The target is a bacterial protein of the MSMEG_0570 family.

Target sequence: MPEMTFTVRWPDGDVEHCYSPSLVVHDHLQVGHRYTVQDFVDRSTAALTIASERVRVRYGFACTSSAATQEQIRRSAAAHAPTDVVEVLRMHPPLPVEVTR

Starting antibody Fv, numbered sequentially along each chain: VH: QITLKESGPTLVKPTQTLTLTCTFSGFSLDAGGMEFSWIRQPPGKALEWLASIWSRGRKYNNPSLKSRLTVTKDTSKNQVVLTMTNMDPVDTATYYCAREVESLGTQTYITVWGQGTLVTVSS VL: DIQMTQSPSSLSTSVGDRVTITCRASQGINSDLAWYQQKPGKAPKLLIYAASRLQSGVASRFSGSGSGTDFTFTISSLQPEDVATYFCQQNLILPSTFGQGTKLEIK

Computed backbone of the complex, before any changes:
Amino acid sequence: MPEMTFTVRWPDGDVEHCYSPSLVVHDHLQVGHRYTVQDFVDRSTAALTIASERVRVRYGFACTSSAATQEQIRRSAAAHAPTDVVEVLRMHPPLPVEVTR
Amino acid sequence: QITLKESGPTLVKPTQTLTLTCTFSGFSLDAGGMEFSWIRQPPGKALEWLASIWSRGRKYNNPSLKSRLTVTKDTSKNQVVLTMTNMDPVDTATYYCAREVESLGTQTYITVWGQGTLVTVSS
Amino acid sequence: DIQMTQSPSSLSTSVGDRVTITCRASQGINSDLAWYQQKPGKAPKLLIYAASRLQSGVASRFSGSGSGTDFTFTISSLQPEDVATYFCQQNLILPSTFGQGTKLEIK
């Protein structure tokens, strides 16, 4: 499975690096966009759930790293109001040239 | 442009160990987000997936070949290496390396293939 | 393991003709099917991914369709440079598996 990281700035200015075992996060988040904390949690949970299912279907085992990222995000989000703003700073790698949307 | 080139012996005797190297050009293994596979094609037969390694080093081998396969990567040399033990004449095939990317909304697919190298196993 | 049955095994037709090649999976693979072209002595080249999506830089005369178990690859108007072997691949579930290939020739 191709892997990626996405980097966000929380409302208090804290910068956090998040891991995904799948590039599917590019379907749910965009670099430079701002989301409410609630919307960011919803989008990242949806993406990471898909990523976890891809690992399970393809390789036959549960993806603990996807679950860990979801927990990481929930913990960080709990320190902020749901209507506060999170900014997506970077997603690495960017979409490969071979995968055009 | 991204290219892959297989290198290694073209003739191997039965019971020997085959080592093939795939060298990448046009990108760095440090970039991440990629999975690499070894695939072979016996003369006149369908392609067979052998093994994969992804950018974090996790590895998957075809169960039909079990412990005969080892795949490793050397990021500093932009190389992925296949080792296959106890070669037999039935292992005669063209061996390819391949770079896989994930399609958004689907699983992975191969975007770049190597040219392939024919390996003959005979006395 | 998922078996991929490709047909026909070979095909000879004329420039300008429509070409159709099929793959059938032994169980459902959603739309996780790719089509490749390989010319003699050359590396395979990806044409179609996700059953129907055209890879960047590939001519629009190539197309793919299908989902589940039955998939079709089409060349709308055969060109001389299309002489090659074509094969499908499922990569939803390991081990990844391939069709046996279709050798396409011009009469």
């Amino acid at each position: 499975m191709p892997e990626m990281t996405f980097t966000v700035r929380w409302p208090d200015g804290d910068v956090e690096h998040c891991y995904s075992p799948s590039l599917v996060v590019h379907d749910h988040l965009q670099v430079g966009h701002r989301y409410t904390v609630q919307d960011f949690v919803d989008r990242s949970t949806a993406a990471l759930t898909i990523a976890s299912e891809r690992v399970r279907v393809r390789y036959g085992f549960a993806c603990t790293s996807s679950a860990a990222t979801q927990e990481q995000i929930r913990r960080s989000a709990a320190a902020h109001a749901p209507t506060d703003v999170v900014e997506v700073l970077r997603m690495h790698p960017p979409l490969p040239v071979e995968v055009t949307r | 442009q991204i290219t892959l080139k297989e290198s290694g012996p073209t003739l191997v005797k039965p019971t020997q160990t085959l080592t093939l190297t795939c060298t990448f050009s046009g990108f760095s293994l440090d970039a991440g987000g990629m999975e690499f596979s070894w695939i072979r094609q016996p003369p006149g037969k369908a392609l067979e997936w052998l093994a994969s390694i992804w950018s974090r080093g996790r590895k998957y081998n075809n169960p039909s070949l079990k412990s005969r396969l080892t795949v490793t990567k050397d990021t500093s040399k932009n190389q992925v290496v296949l080792t296959m033990t106890n070669m037999d004449p039935v292992d005669t095939a063209t061996y390819y390396c391949a770079r896989e990317v994930e399609s958004l909304g689907t699983q992975t697919y191969i975007t770049v293939w190597g040219q392939g190298t024919l390996v003959t196993v005979s006395s | 393991d998922i078996q991929m049955t490709q047909s026909p095994s070979s095909l000879s037709t004329s420039v300008g003709d429509r070409v159709t090649i099929t793959c059938r999976a032994s169980q459902g693979i959603n739309s996780d099917l790719a089509w490749y072209q390989q010319k003699p002595g050359k590396a395979p080249k990806l044409l179609i991914y996700a059953a129907s999506r055209l890879q960047s830089g590939v001519a629009s005369r190539f197309s793919g369709s299908g989902s589940g178990t039955d998939f079709t690859f089409t060349i709308s108007s055969l060109q001389p440079e299309d002489v090659a072997t074509y094969f499908c691949q499922q990569n939803l579930i390991l081990p990844s598996t391939f069709g046996q290939g279709t050798k396409l020739e011009i009469k």

All structures and effects on binding described here come from a model's assessment of the predicted interface, and none is measured.

## Variant 1: light Ile93Trp

Light Ile93Trp, in CDR-L3, is strongly disfavored by the calculation relative to the starting design, the first incumbent. The isoleucine only grazes target Val57 and Arg58. A bulky indole may not fit there, but the variant cannot be placed reliably on the target, so the cause is uncertain.

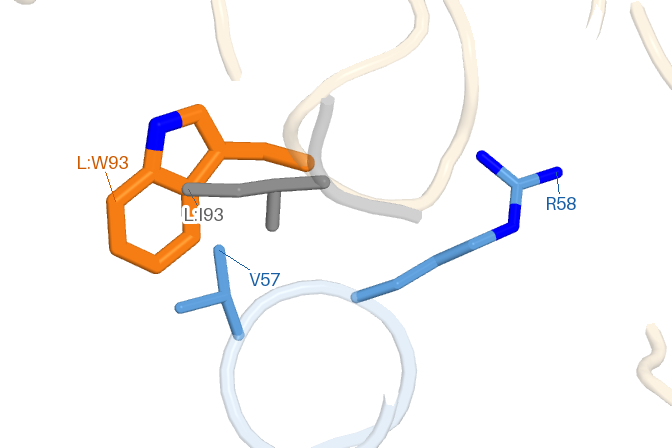
Light Ile93Trp is laid onto the incumbent's pose near target Val57 and Arg58, with the old side chain gray, the new one orange and target residues blue. The close-ups each come from a single predicted structure, whose polar contacts are dashed; a bond that most other predictions lack is treated as absent in the text.

## Variant 2: light Leu92Ile

Predicted affinity is lower with light Leu92Ile, also in CDR-L3. The leucine rests against target Val57, and isoleucine keeps its hydrophobicity while branching closer to the backbone. No dependable binding geometry emerges, so the contacts cannot explain the loss.

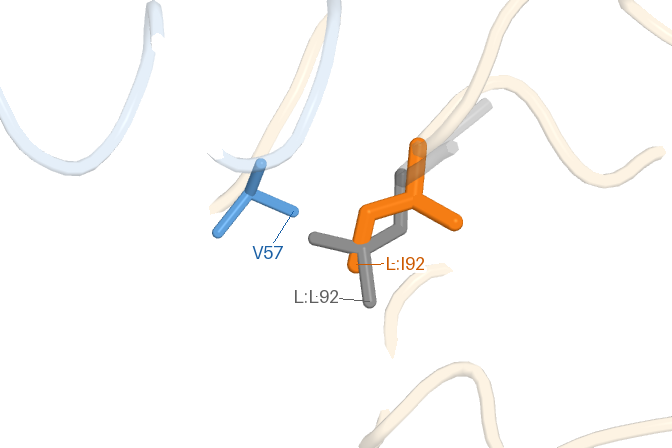
Light Leu92Ile is shown with target Val57.

## Variant 3: heavy Ala31Tyr

Heavy Ala31Tyr, in CDR-H1, leaves predicted affinity about the same. A backbone hydrogen bond to target His92 gives way to tyrosine packing against target His92, Pro93 and Pro94. Hydrogen bonds from heavy Glu35 to target Tyr59 and from heavy Thr108 to target Arg58 also disappear, perhaps offsetting the added packing. Alanine stays.

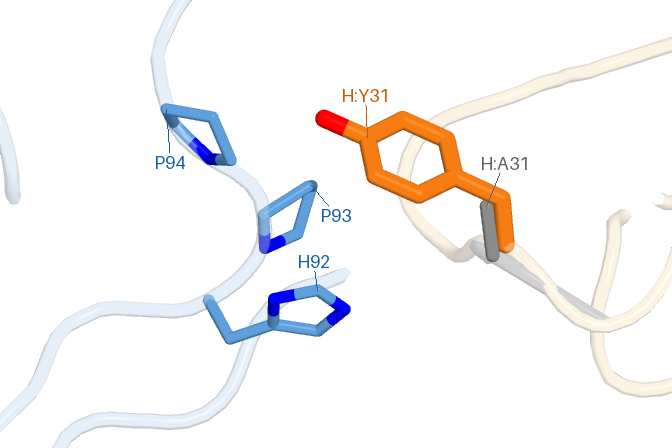
Heavy Ala31Tyr appears with target His92, Pro93 and Pro94.

## Variant 4: heavy Thr106Ile

The calculation is essentially indifferent to heavy Thr106Ile in CDR-H3, and the incumbent stands. Both residues hydrogen-bond to target Arg54 through the backbone, which may explain why the side chain matters little. Elsewhere, heavy Gly105 gains a backbone hydrogen bond to target Asp27, while heavy Ala31 loses its bond to target His92.

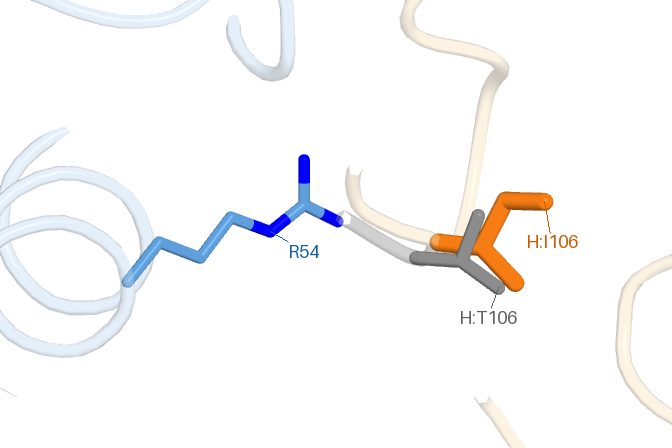
Heavy Thr106Ile is drawn with target Arg54.

## Variant 5: heavy Gly33Leu

Heavy Gly33Leu, in CDR-H1, is predicted to destabilize the complex and is set aside. The glycine makes only marginal contact with target Pro2, Glu3 and Pro93. Leucine adds bulk and restricts the backbone, either of which could disturb the loop, but the modelled complex is too uncertain to tell.

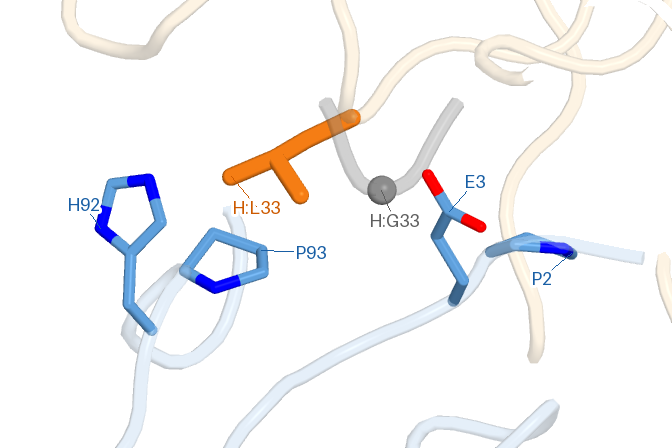
Heavy Gly33Leu is superposed on the incumbent's pose, with target Pro2, Glu3, His92 and Pro93.

## Variant 6: heavy Tyr60Phe

Heavy Tyr60Phe, in CDR-H2, is strongly favored by the calculation and becomes the incumbent. Either ring packs against target Tyr59 and Phe61. With the hydroxyl gone, heavy Trp54 gains packing against target Val55 and Phe61, and heavy Ser55 adds a backbone hydrogen bond to target Glu3, although heavy Arg56 loses its salt bridge to that glutamate. A wholly nonpolar ring plausibly suits this aromatic patch better and lets the loop settle against it.

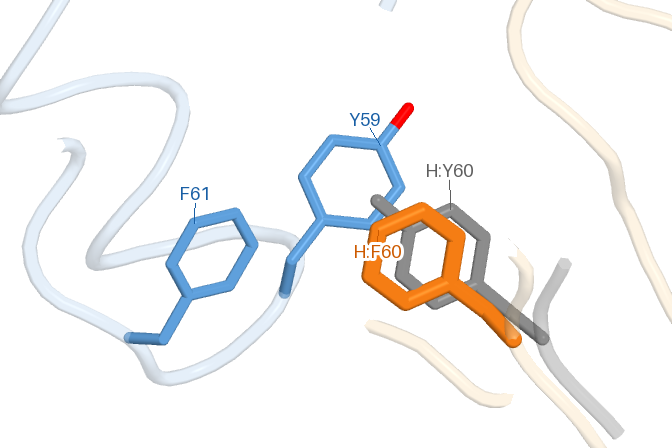
Heavy Tyr60Phe is shown with target Tyr59 and Phe61.

## Variant 7: light Ser96Asp

Light Ser96Asp, in CDR-L3, is predicted to stabilize the complex further and is carried forward. The serine has no persistent target contact, whereas aspartate forms a salt bridge with target Arg58, already a partner of heavy Glu100. A guanidinium group can engage two carboxylates, which probably underlies the gain. Heavy Gln107 also gains packing against this arginine and a hydrogen bond to the target Arg54 backbone, while light Asn91 loses one hydrogen bond to target Arg58.

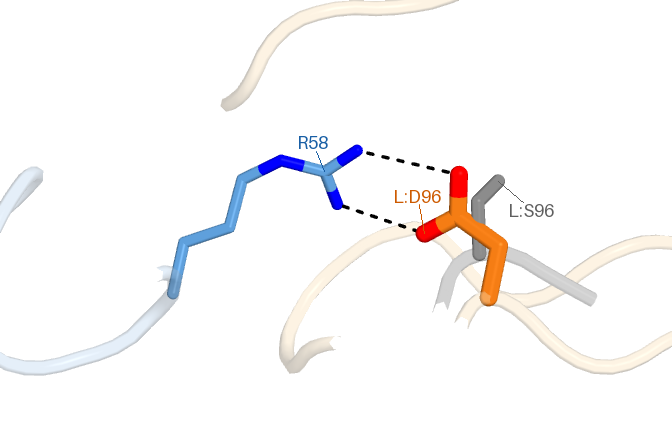
Light Ser96Asp appears with target Arg58.

## Variant 8: heavy Glu100Trp

With heavy Glu100Trp in CDR-H3, predicted affinity is lower, so glutamate stays. Its salt bridge to target Arg58 is exchanged for glancing contacts with that residue and target Pro2. Heavy Gln107 also loses its hold on target Arg54 and Arg58. The neutral indole seems both to remove a useful charge and to unsettle the loop.

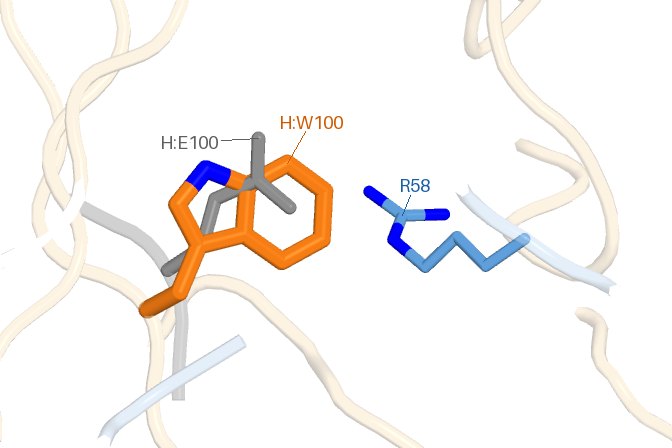
Heavy Glu100Trp is drawn with target Arg58.

## Variant 9: heavy Arg58Tyr

The calculation disfavors heavy Arg58Tyr in CDR-H2, leaving the incumbent in place. Both side chains lie against target Phe61, so the aromatic ring brings no new partner. Heavy Ser55 loses its backbone hydrogen bond to target Glu3, suggesting an unfavorable adjustment of the loop.

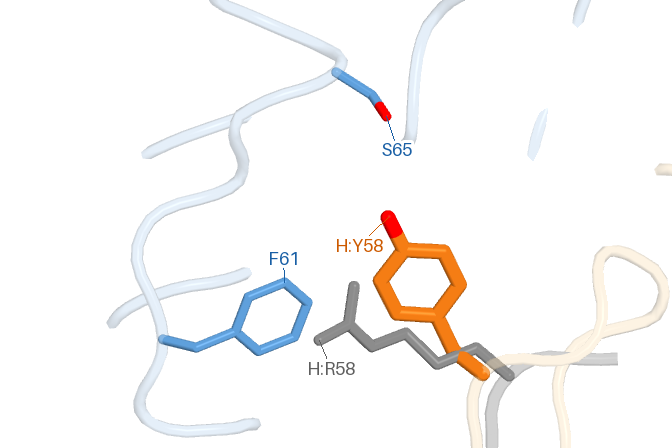
Heavy Arg58Tyr is shown with target Phe61 and Ser65.

## Variant 10: light Leu92Ile

Light Leu92Ile, now made alongside heavy Phe60 and light Asp96, has little effect on predicted affinity and is not adopted. Isoleucine preserves the packing against target Val57, and heavy Gly33 gains a hydrogen bond between its backbone and that of target Pro2. The contrast with variant 2 suggests that tolerance of this replacement depends on the surrounding interface.

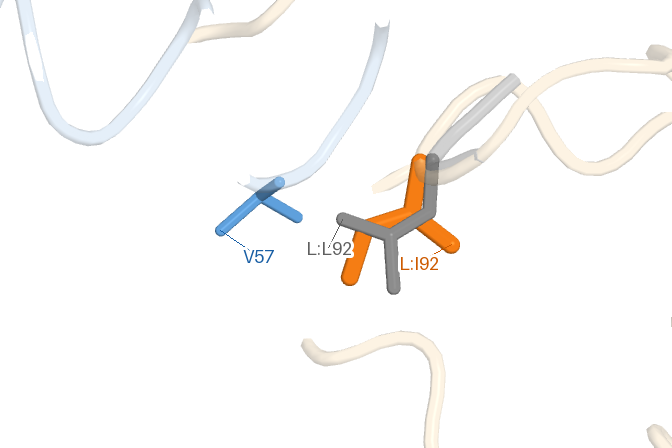
Light Leu92Ile appears with target Val57.

## Variant 11: heavy Ser55Gly

Heavy Ser55Gly, in CDR-H2, is roughly neutral in the calculation, and serine is retained. Serine hydrogen-bonds to target Glu3 through both backbone and side chain, whereas glycine scarcely reaches it. These bonds may contribute little net stability, as is common where water competes for the same groups.

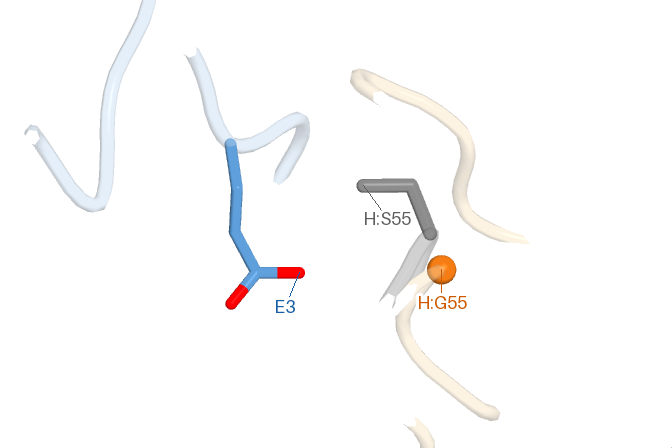
Heavy Ser55Gly is drawn with target Glu3.

## Variant 12: heavy Ala31Pro

Predicted affinity hardly moves with heavy Ala31Pro, which is not kept. In this incumbent the alanine only brushes target His92 and Pro93, and proline brushes His92 alone. Together with the tyrosine result, this suggests a permissive position at the edge of the interface.

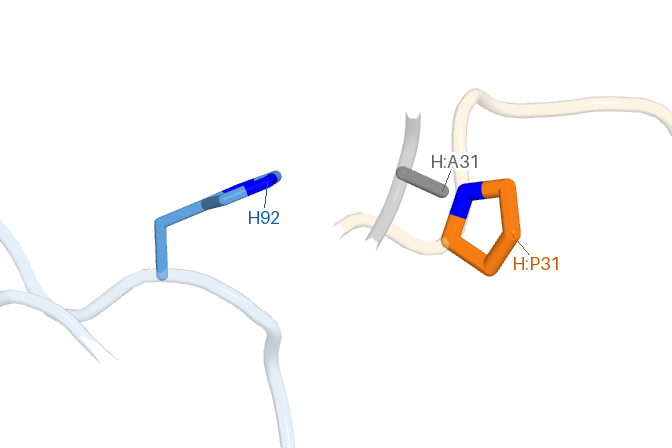
Heavy Ala31Pro is shown with target His92.

## Variant 13: heavy Gln107Asp

Heavy Gln107Asp, in CDR-H3, is predicted to destabilize the complex and is dropped. Glutamine packs against target Arg54 and Arg58 and hydrogen-bonds to the backbone of the former. Aspartate keeps no consistent contact despite its complementary charge, probably because it is shorter and lacks the amide donor. New packing of heavy Val101 against target Pro96 and of heavy Thr111 against target Glu98 does not compensate.

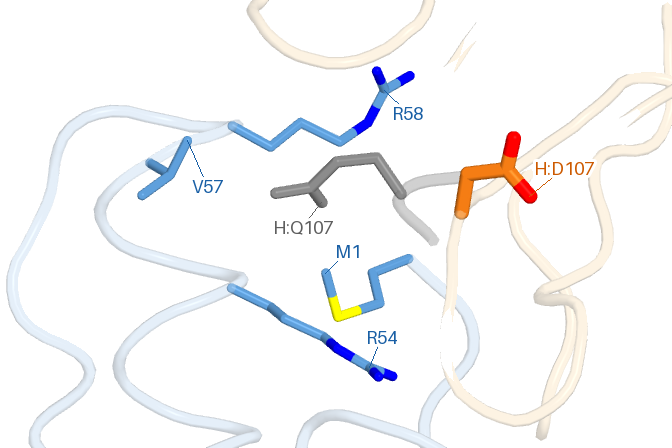
Heavy Gln107Asp appears with target Met1, Arg54, Val57 and Arg58.

## Variant 14: heavy Trp54Thr

Predicted affinity is higher with heavy Trp54Thr in CDR-H2, and this replacement joins the incumbent. Tryptophan contacts target Met1, Glu3, Val55, Tyr59 and Phe61, with a hydrogen bond to Tyr59, while threonine packs against Met1 alone. Heavy Ser55 and Arg56 also lose backbone hydrogen bonds to target Glu3, and heavy Thr108 loses its packing with target Met1.

In return, heavy Arg58 reaches target Met1, and heavy Val101 packs against target Pro96 and Glu98. The smaller residue may relieve crowding around the target's N-terminus, although the contacts alone do not account for the gain.

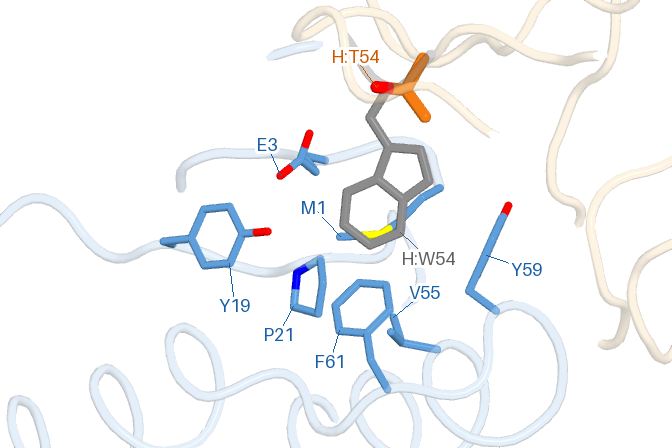
Heavy Trp54Thr is drawn with target Met1, Glu3, Tyr19, Pro21, Val55, Tyr59 and Phe61.

## Variant 15: heavy Gly33Leu

Heavy Gly33Leu, repeated on the new incumbent, is strongly disfavored by the calculation. Glycine lightly touches target Pro2, Leu23, Pro93 and Pro96, whereas leucine packs against target His92 and Pro93. Heavy Glu35 and Ser55 gain contacts at the target's N-terminus, but Glu35 loses its hydrogen bond to target Tyr59. Target Glu98 also loses packing from heavy Val101 and a hydrogen bond from heavy Thr111. Accommodating leucine apparently shifts the wider interface, and glycine stays.

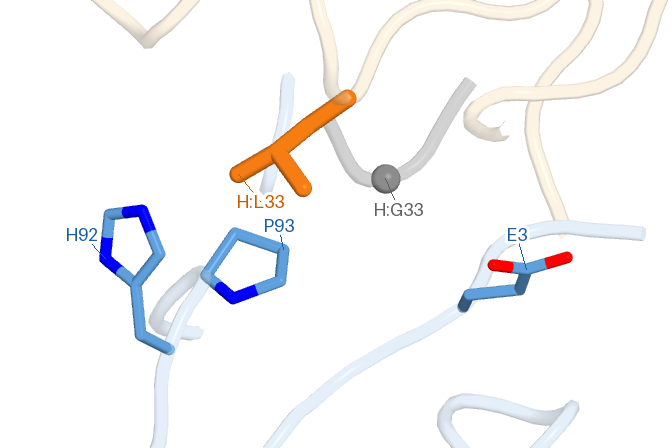
Heavy Gly33Leu is shown with target Glu3, His92 and Pro93, the incumbent being laid onto the variant's pose.

## Variant 16: heavy Thr108Arg

Heavy Thr108Arg, in CDR-H3, gives much lower predicted affinity and is rejected. Threonine packs against target Pro2 and hydrogen-bonds to target Arg58. Arginine touches both but replaces that bond with a close approach of positive charges. Repulsion is the likely cause, compounded by heavy Gln107 losing contacts with target Arg54 and Arg58, even though heavy Arg56 regains its salt bridge to target Glu3.

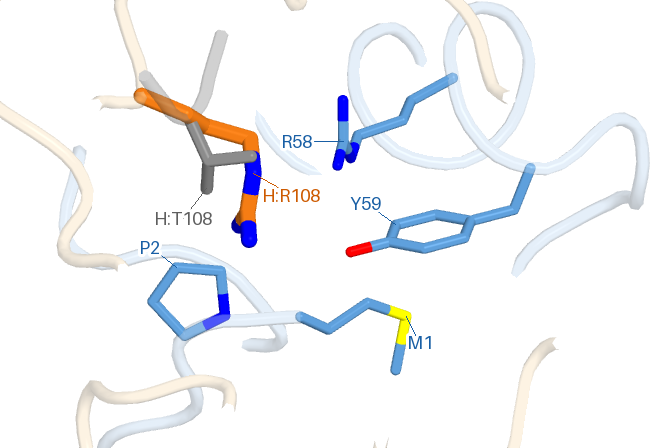
Heavy Thr108Arg appears with target Met1, Pro2, Arg58 and Tyr59.

## Variant 17: heavy Gly105Lys

The calculation disfavors heavy Gly105Lys in CDR-H3, so the incumbent is unchanged. Glycine only skims target Arg54, while lysine forms a salt bridge with target Asp27. Heavy Leu104 also gains packing against target His26, and heavy Thr106 a backbone hydrogen bond to target Arg54. These gains leave the outcome unexplained, though the loop may need glycine's conformational freedom.

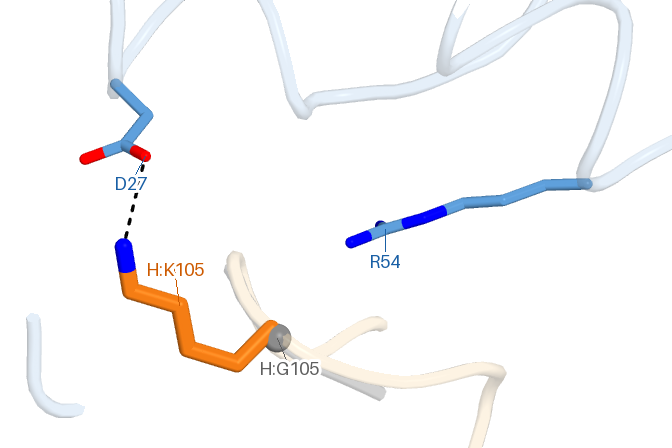
Heavy Gly105Lys is drawn with target Asp27 and Arg54.

## Variant 18: heavy Glu35Pro

Heavy Glu35Pro, in CDR-H1, is predicted to destabilize the complex greatly and is discarded. Glutamate hydrogen-bonds to the backbone of target Met1 and to target Tyr59, against which it also packs. Proline offers only packing against target Met1 and Pro2. Heavy Gly33 and Thr54 gain hydrogen bonds to target Glu3, heavy Met34 meets target Leu23, and heavy Thr111 loses packing with target Glu98. Losing the polar anchor, perhaps with backbone distortion, seems to outweigh the additions.

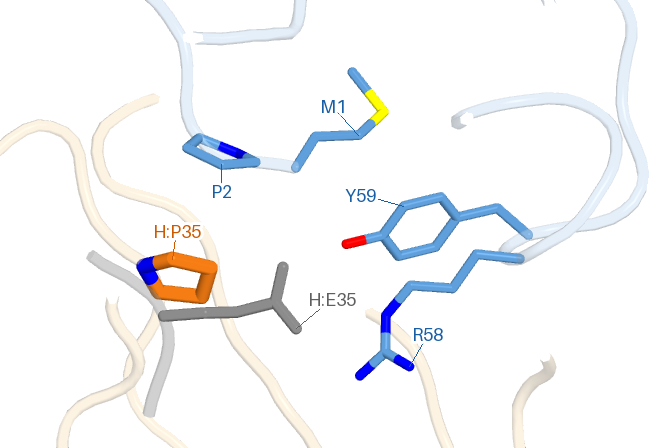
Heavy Glu35Pro is shown with target Met1, Pro2, Arg58 and Tyr59.

## The resulting design

The best design overall combines heavy Trp54Thr + heavy Tyr60Phe + light Ser96Asp. Its predicted affinity is much higher than that of the start, and its interface is modelled with confidence.

Final sequence: VH: QITLKESGPTLVKPTQTLTLTCTFSGFSLDAGGMEFSWIRQPPGKALEWLASITSRGRKFNNPSLKSRLTVTKDTSKNQVVLTMTNMDPVDTATYYCAREVESLGTQTYITVWGQGTLVTVSS VL: DIQMTQSPSSLSTSVGDRVTITCRASQGINSDLAWYQQKPGKAPKLLIYAASRLQSGVASRFSGSGSGTDFTFTISSLQPEDVATYFCQQNLILPDTFGQGTKLEIK

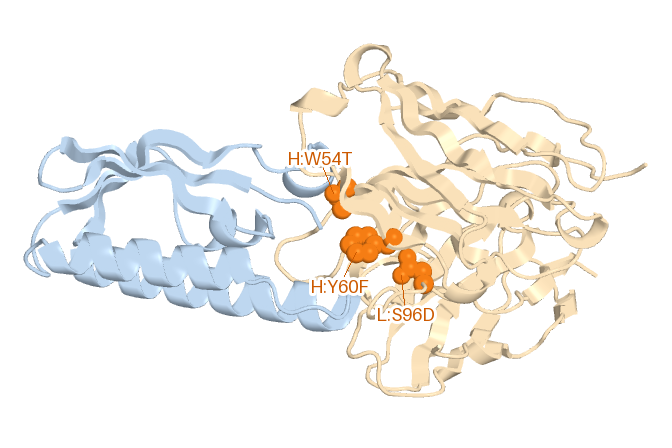
The whole final complex shows the target in pale blue and the binder in pale orange, with side chains that differ from the start as orange spheres.

The predictions favor a binder that surrounds target Arg58 with acidic and neutral polar groups: carboxylates at heavy 100 and light 96, threonine at heavy 108, and a glutamine at heavy 107 that also reaches target Arg54. Heavy Glu35 is the preferred link to target Met1 and Tyr59. Heavy Glu102 and Arg99 add salt bridges to target Arg54 and Glu98, respectively, although no variant tests them.

At the patch formed by target Met1, Tyr59 and Phe61, the calculation prefers phenylalanine at heavy 60, a compact threonine at heavy 54 and arginine at heavy 58. Target Val57 is met by an aliphatic residue at light 92, most dependably leucine. Heavy 31, 55 and 106 tolerate the replacements tried.

The predictions argue against positive charge beside target Arg58, tryptophan at light 93 or heavy 100, a short acid at heavy 107 and proline at heavy 35. They also favor keeping glycine at heavy 33 and 105, even where a larger side chain adds contacts.